Reading a charged, proline-rich patch: a minibinder against a pterin pyrophosphokinase

The difficulty at this site is that grease and charge sit side by side. A loop rich in proline offers a nonpolar surface, but arginines and acidic residues crowd around it, and a neighboring helix mixes an exposed phenylalanine with glutamate and lysine. A binder has to cover the nonpolar parts while placing the right charge beside each ionic group.

The target is 2-amino-4-hydroxy-6-hydroxymethyldihydropteridine pyrophosphokinase from Acidiferrobacter, an enzyme of folate biosynthesis; the sequence shown may be one domain of it. Every structure and every binding outcome here is computed, not measured.

Target sequence: MRPAVDAIVGLGGNLGDTAATLSAAREALSGLPQTTLVAASSLYQTAAIGGQRQPDYLNAVCRLQTALTPEGLADALFAIEKRLGRVRTGVRNEPRAIDIDLLYYEGVIREDPALRLPHPRLQERAFVLYPWVEIMPDFRIPGLGALADLGQAVRDQRVERLDRQW

Starting minibinder, 87 residues: QKLTEEEFEELYDIFKDFRKALFDIKHHHHHHHHHSHRRIREVVRALRTFIKDIREFIKKYPGVRNYPELKRAIRRALRRAKRLLRR

Predicted starting complex, target first:
Amino acid sequence: MRPAVDAIVGLGGNLGDTAATLSAAREALSGLPQTTLVAASSLYQTAAIGGQRQPDYLNAVCRLQTALTPEGLADALFAIEKRLGRVRTGVRNEPRAIDIDLLYYEGVIREDPALRLPHPRLQERAFVLYPWVEIMPDFRIPGLGALADLGQAVRDQRVERLDRQW
Amino acid sequence: QKLTEEEFEELYDIFKDFRKALFDIKHHHHHHHHHSHRRIREVVRALRTFIKDIREFIKKYPGVRNYPELKRAIRRALRRAKRLLRR
């Protein structure tokens, strides 16, 4: 029997009705076994990377309490992505209906390239840090420091909090 | 040897894509025994993509071939694919 711990999940997409797709993903997260959705951030809008004519990204962060293992949670996230329309083409940075990443799992630091935790480069990205600071302003990431400080360090990145419900 | 954050992120994406491909094959609804050729073809295709991505990654970052956790992670991924070929 595993105690429930914090897990932080990043959501993003830029294809189709993105806010509706992210909302469906949030609902799916709340229905995962042994898991409770504790908080969800606002939506944040960022510029798409790499492709001309790609739409801007919407991003959000969700805080979960879960007794699933890191691998079990990652597999559950894969299932949600598939159900909601992730299409694999092998082209990087193409528009996506949804992308769901495990960013942090309480008590776990992993150097496994197949599932690095905390997620690589999260401390460099305002589209991760801003929504995370919103829902956990006093949080400190083990080994990386205070979220608020990390967010301040990336303040030059263009990320806009949106006022709309999702 | 330790990987950079950029190297970890690229590897994470390669392994994530492979796991998703295998997940799709595993959860594909079909009458087994009637579709074994298709399962084998799908696993082989996913393996070819994975190996190609790993080769391109190592070409981009040659020093990573000496990172021992990479070989272990590849072996684990291949074992997962091998289990899907078992009937």

In the starting model, the binder's helix 1 does most of the work. Its E5 and E9 pair with target arginines R116, R121 and R125. F8, L11, Y12 and F15 cover the loop from E111 to P120, and K16, K20 and F23 reach the target helix containing F78, A79 and E81. Helix 3 adds R76, paired with D112, and R80, paired with D75. This design is the first baseline.

1. The variant E5H/E6K changes two neighbors near the start of helix 1. It is disfavored by the calculation, and the baseline stays. In the baseline, E5 forms a salt bridge with target R116 and hydrogen bonds to Q123 and the backbone of R121, while E6 only grazes R121. The variant has no reliable predicted pose, so its new contacts cannot be read. Losing negative charge beside arginines probably contributes, though the two edits are not separated.

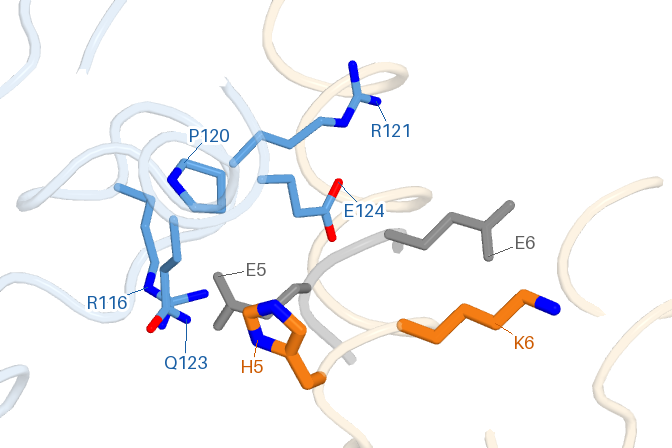
Close-up of E5H/E6K, with the old side chains in gray, the new ones in orange and target residues R116, P120, R121, Q123 and E124 in blue. In every panel, a dashed line is a polar contact in that particular model; the discussion ignores those that don't recur across predictions.

2. The variant E69P places a proline in helix 3. It comes out behind in the prediction and is not carried forward. The original E69 makes only slight contact with target E111 and P113, so little is visibly at stake. The variant's pose is not trustworthy, and the contacts do not explain the loss.

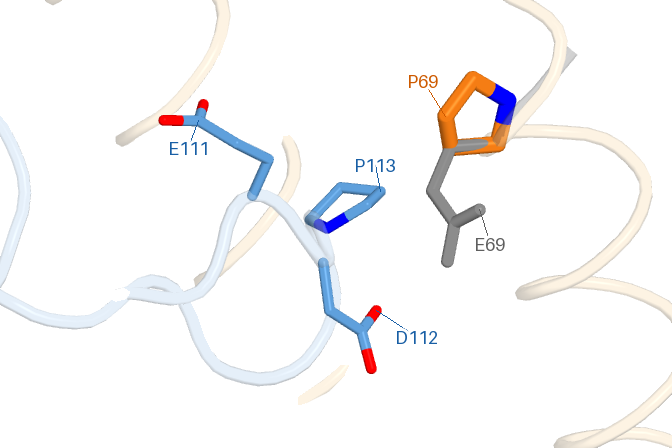
Close-up of E69P, laid onto the earlier design's pose, with target residues E111, D112 and P113.

3. The variant E5Y/E6D/F23S combines two edits near the start of helix 1 with one near its end. It is strongly disfavored by the calculation, so the baseline is unchanged. E5 holds the arginine contacts already described, and F23 rests against target A79. No dependable pose shows what replaces them. Tyrosine lacks glutamate's charge and serine is much smaller than phenylalanine, so either could plausibly hurt; the trial cannot say which does.

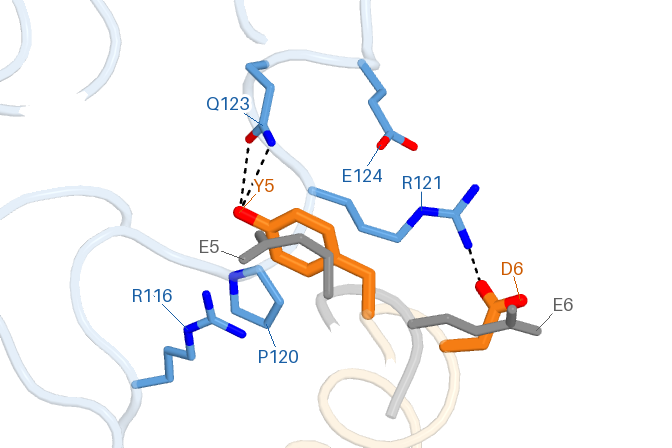
Close-up of E5Y and E6D, with target residues R116, P120, R121, Q123 and E124.

4. The variant R80S shortens a helix 3 side chain and removes its charge. The calculation sees essentially no difference, and the baseline is kept. R80 pairs with target D75, whereas S80 makes no lasting contact with the target. D24 also loses its contact with K82, and K20 now lies near the like-charged R96. The D75 salt bridge therefore seems to add little to the predicted binding.

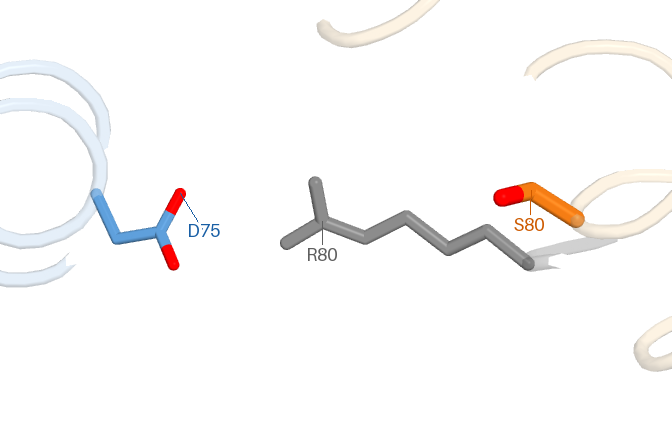
Close-up of R80S, with target residue D75.

5. The variant E69D shortens the acidic side chain in helix 3 by one carbon. It is expected to hurt, and the baseline stands. E69 has only faint contact with target E111 and P113, and the variant yields no pose firm enough to compare. The negative charge is retained, so charge loss is not the reason; the contacts leave the result unexplained.

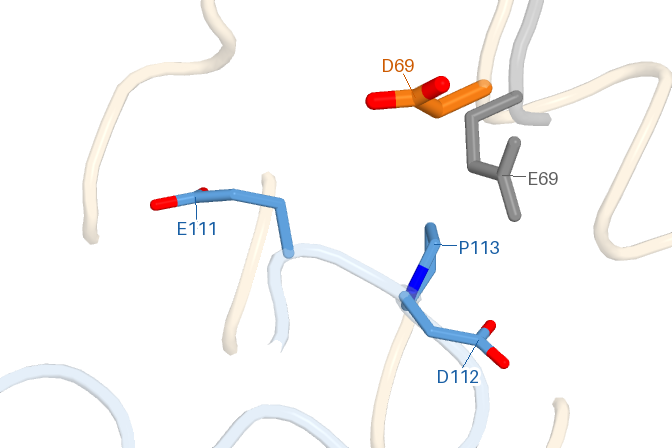
Close-up of E69D, with target residues E111, D112 and P113.

6. The variant F8H/D24F alters two helix 1 positions, one facing the proline-rich loop and one facing the target helix. It is favored by the calculation and becomes the new baseline. H8 still lies against target E111, P113, R116 and P120, as F8 did, and gains a hydrogen bond to E111. F24 keeps D24's contact with K82. Elsewhere, L3 reaches P113 and F23 reaches F78, while Y67 loses its hydrogen bond to the backbone of E111. Histidine's polarity may suit the acidic neighbor, but the gain belongs to the pair.

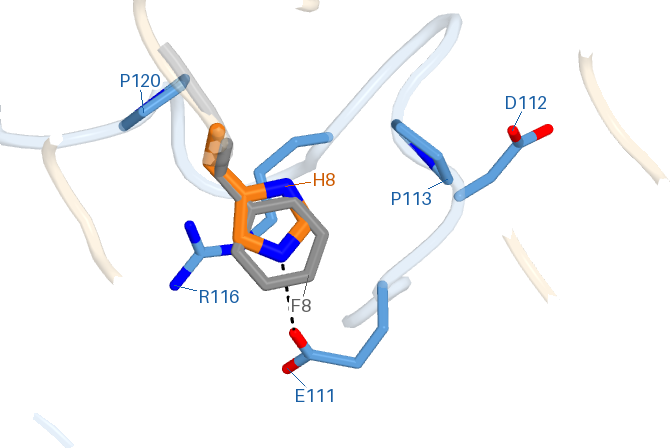
Close-up of F8H, with target residues E111, D112, P113, R116 and P120.

7. The variant K16E reverses a charge in the middle of helix 1. It falls far behind in the prediction and is dropped. K16 forms salt bridges with target E81 and D101, hydrogen bonds to the backbone of I100 and lies along F78. The variant has no pose to rely on, but a glutamate here would bring negative charge to an acidic pocket, and repulsion is the likely reason.

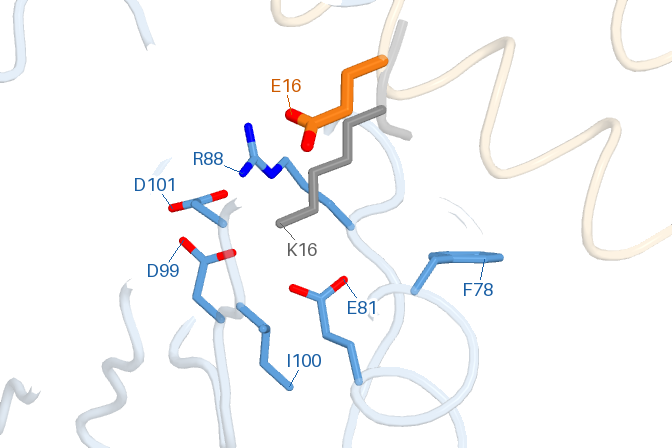
Close-up of K16E, with target residues F78, E81, R88, D99, I100 and D101.

8. The variant F15I/F23Y edits two aromatic positions on helix 1. It is strongly disfavored by the calculation, leaving the baseline in place. F15 covers target P113 and A114, and F23 sits against F78 and A79. The variant's placement is too uncertain to show new contacts. Isoleucine gives up an aromatic ring and tyrosine adds a polar group to a nonpolar contact; either may matter, and the trial does not separate them.

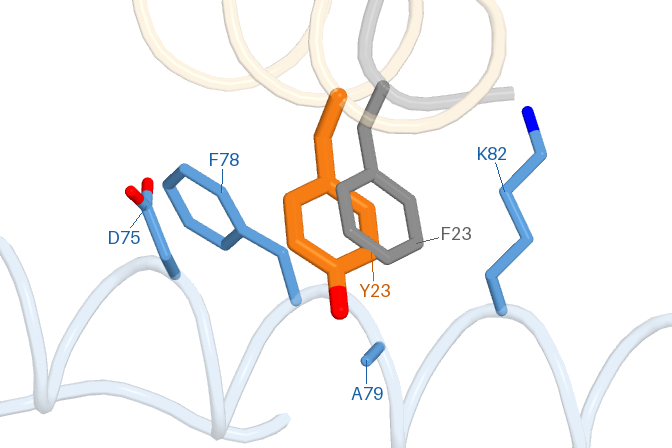
Close-up of F23Y, with target residues D75, F78, A79 and K82.

9. The variant E5L puts a nonpolar side chain near the start of helix 1. It comes out behind in the prediction, so E5 is retained. This time the pose can be read: the salt bridge with target R116 and the hydrogen bonds to Q123 and the R121 backbone are gone, leaving L5 in glancing contact with R116, R121, Q123 and E124. H8 also loses its hydrogen bond to E111. Leucine cannot replace glutamate's charge, which probably accounts for much of the loss.

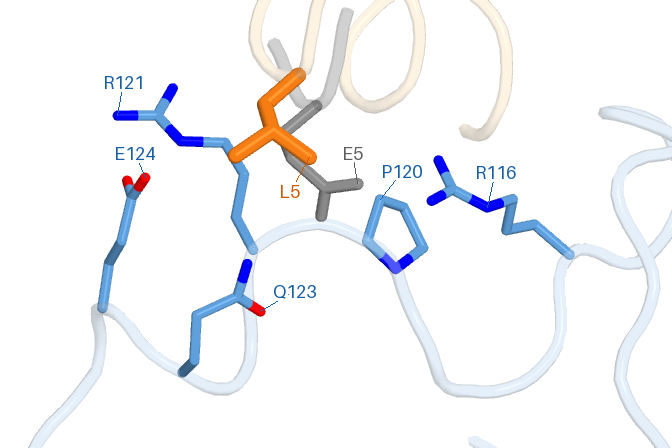
Close-up of E5L, with target residues R116, P120, R121, Q123 and E124.

10. The variant H8Q/K20Y changes two more helix 1 positions. It is expected to hurt badly, and neither edit is kept. In the baseline, H8 hydrogen bonds to target E111 and touches P113, R116 and P120, while K20 pairs with E81 and contacts F78 and K82. No reliable pose reveals the new arrangement. Tyrosine cannot supply the positive charge that E81 meets in K20, a plausible cost, but the share due to H8Q is unknown.

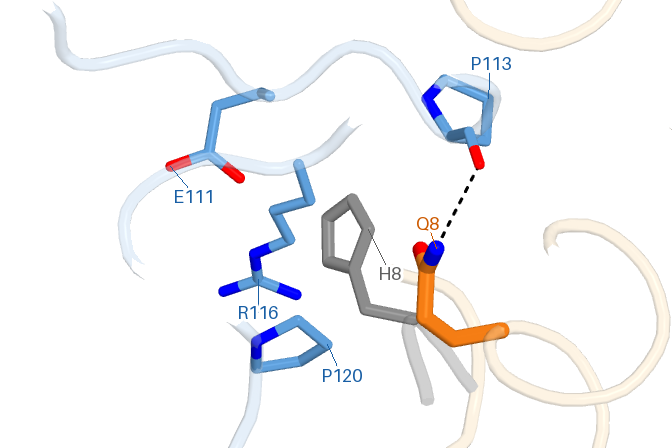
Close-up of H8Q, with target residues E111, P113, R116 and P120.

11. The variant L3Y/F23L/D53A spans the leading loop, helix 1 and helix 2. It comes out far behind in the prediction, and the baseline holds. L3 touches target P113, F23 covers F78 and A79, and D53 has no steady target contact. The predicted pose is again unreliable. Leucine lacks phenylalanine's aromatic ring, which may weaken the contact with F78, but the three edits cannot be told apart.

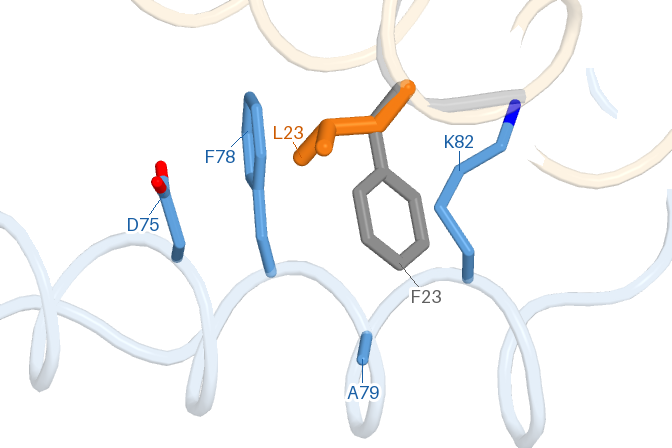
Close-up of F23L, laid onto the earlier design's pose, with target residues D75, F78, A79 and K82.

12. The variant H28D/I58L/E69P joins edits in a loop, helix 2 and helix 3. It comes out ahead in the prediction and becomes the baseline. P69 now rests against target P113, where E69 had little contact; D28 comes just within reach of K82, and L58, like I58, stays clear of the target. Y12 gains contact with R116, but L3 and A73 lose P113, and E9 loses P120. A nonpolar residue suits P113, yet E69P alone fell behind in the original design, so the credit stays with the combination in its new background.

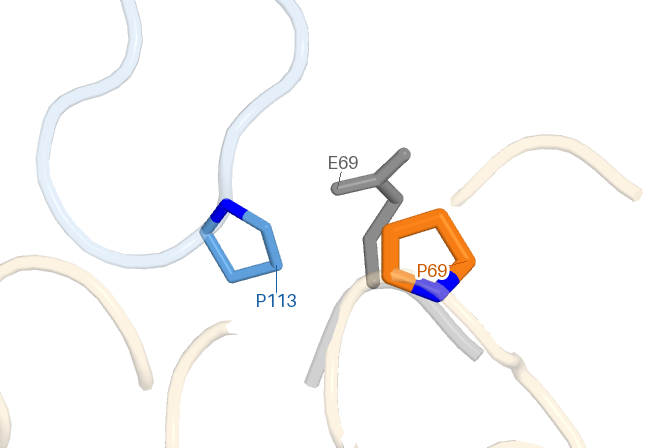
Close-up of E69P, with target residue P113.

13. The variant F24W enlarges an aromatic side chain late in helix 1. The prediction hardly moves, and F24 stays. F24 lies against target K82; W24 keeps that contact, adds E81 and hydrogen bonds to the backbone of F78. These extra contacts bring no predicted gain, and nothing in the model shows what offsets them.

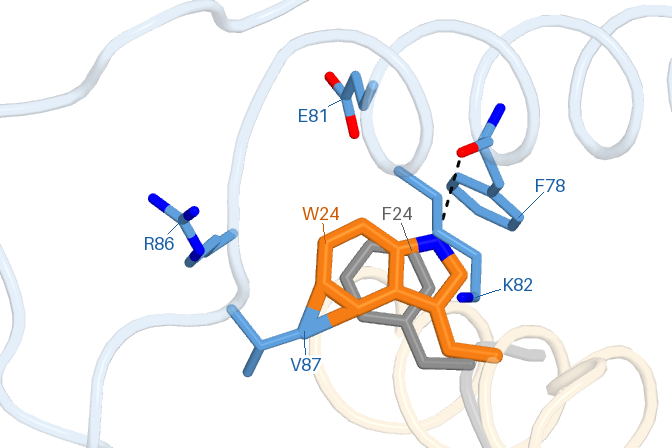
Close-up of F24W, with target residues F78, E81, K82, R86 and V87.

14. The variant E5V/E9R/Y12R edits three positions along the first half of helix 1. It is heavily disfavored by the calculation and goes no further. E5 and E9 pair with target R116, R121 and R125, and Y12 covers L115, R116, H119 and P120. The model gives no trustworthy replacement contacts. Together the edits remove two negative charges and add two positive ones near target arginines, so repulsion is a reasonable inference for the set, not for any one edit.

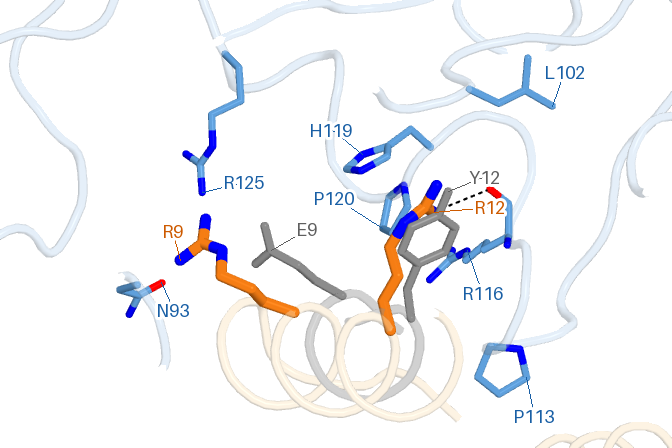
Close-up of Y12R and E9R, with target residues N93, L102, P113, R116, H119, P120 and R125.

15. The variant E5D keeps the negative charge but shortens the side chain by one carbon. It is nevertheless expected to hurt badly, and the baseline remains. D5 retains its salt bridge with target R116 and its hydrogen bond to Q123, but loses the one to the R121 backbone and comes close to the like-charged E124. P69 also loses P113, while E9 gains P120. Length thus seems to matter here as well as charge.

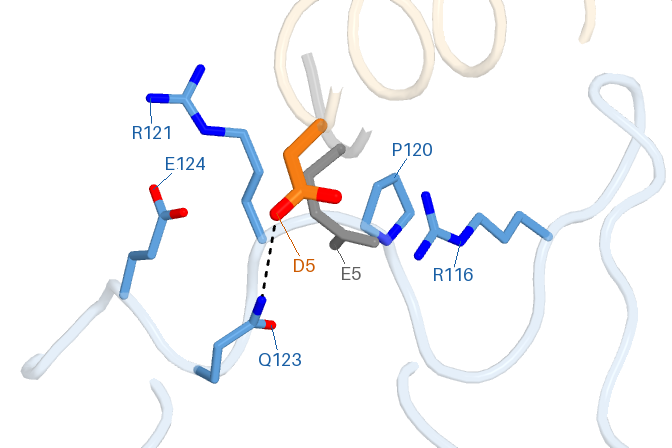
Close-up of E5D, with target residues R116, P120, R121, Q123 and E124.

16. The variant K20R exchanges one positively charged side chain on helix 1 for another. It is favored by the calculation and is carried forward as the baseline. K20 touches target F78 and pairs with E81; R20 does both and adds a salt bridge with D99, though it also lies near the like-charged R96. The second acidic partner is the likely source of the gain.

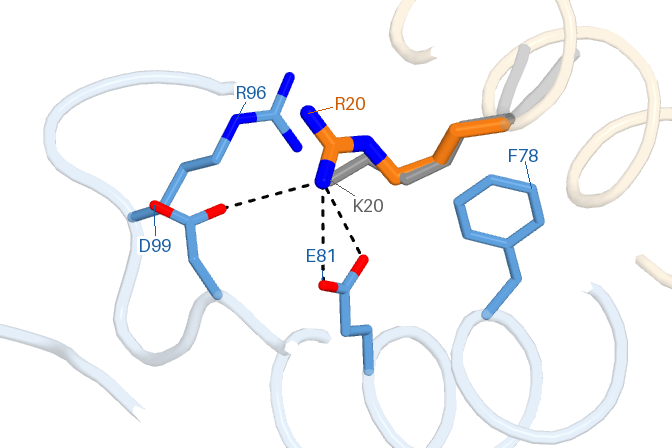
Close-up of K20R, with target residues F78, E81, R96 and D99.

17. The variant E9K/K16R/F23M alters three contact positions on helix 1. It drops far behind in the prediction, and the baseline stays. E9 pairs with target R121 and R125, K16 pairs with D101 and hydrogen bonds to the backbone of I100, and F23 covers D75, F78 and A79. No usable pose shows their replacements. E9K sets positive charge against arginines, a probable penalty, but the effects of the other two edits remain unresolved.

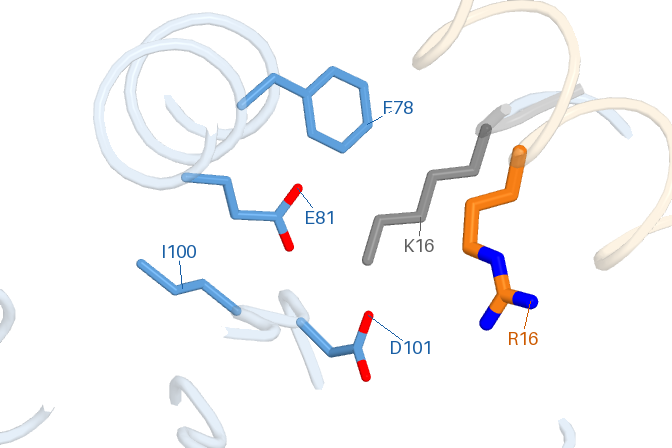
Close-up of K16R, with target residues F78, E81, I100 and D101.

18. The variant F15K replaces an aromatic side chain on helix 1 with a charged one. It is strongly disfavored by the calculation, and F15 remains. F15 lies against target P113 and A114, and the variant offers no reliable pose. As a single edit, it points to this position directly: a charged lysine is probably a poor match for that nonpolar surface.

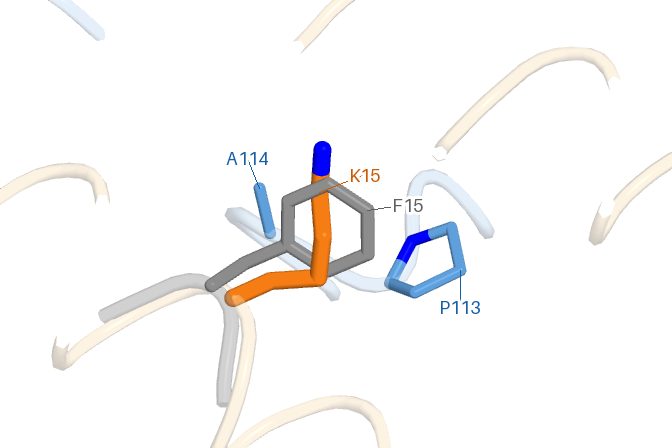
Close-up of F15K, with target residues P113 and A114.

The overall best is therefore the design reached with K20R, which carries F8H, D24F, H28D, I58L, E69P and K20R. It is predicted to be far better than the start, with a confidently modelled interface.

Final sequence: QKLTEEEHEELYDIFKDFRRALFFIKHDHHHHHHHSHRRIREVVRALRTFIKDIREFLKKYPGVRNYPPLKRAIRRALRRAKRLLRR

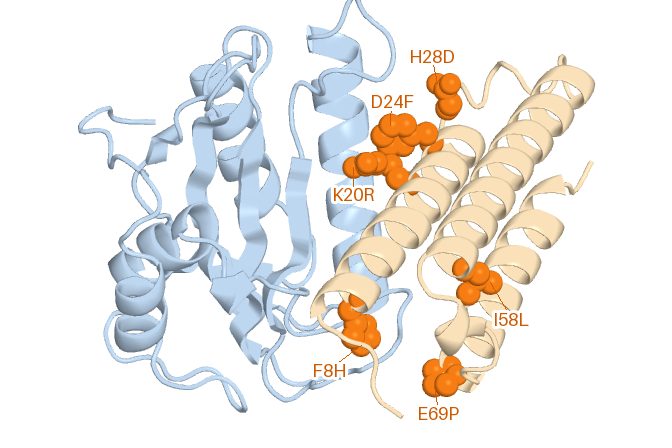
The whole final complex, with the target in pale blue, the binder in pale orange and the side chains that differ from the start as orange spheres.

What this target wants, as far as the predictions go, is a helix whose charges and nonpolar side chains follow the pattern of the surface. Near the helix start, they favor a glutamate at position 5 for R116, R121 and Q123: leucine and aspartate each fall behind alone, and every other replacement loses in company. Glutamate at 9 suits R121 and R125, though the positive residues tried there were never tested alone.

At the proline-rich loop, the predictions favor an aromatic residue at 15, where lysine alone fares very badly. Y12 also looks worth keeping, with less certainty, since its only replacement came in a group. Histidine at 8 and proline at 69 appear in favored combinations, but neither has earned separate credit, and proline at 69 lost when tried alone in the starting design.

Toward the target helix and its acidic neighbors, position 16 needs positive charge; glutamate there is strongly disfavored, and whether arginine could replace lysine is unresolved. Arginine at 20 is the clearest single improvement, reaching both E81 and D99. Phenylalanine at 23 is the cautious choice, because all four replacements sit in losing combinations, though none was isolated. Positions 24 and 80 look more forgiving: tryptophan for phenylalanine at 24, and serine for arginine at 80 in the starting design, change little.

The main things to avoid are negative charge facing E81 and D101, positive charge facing the arginines, and charge against P113 and A114. Extra contacts alone are no guarantee of a better prediction, as F24W shows.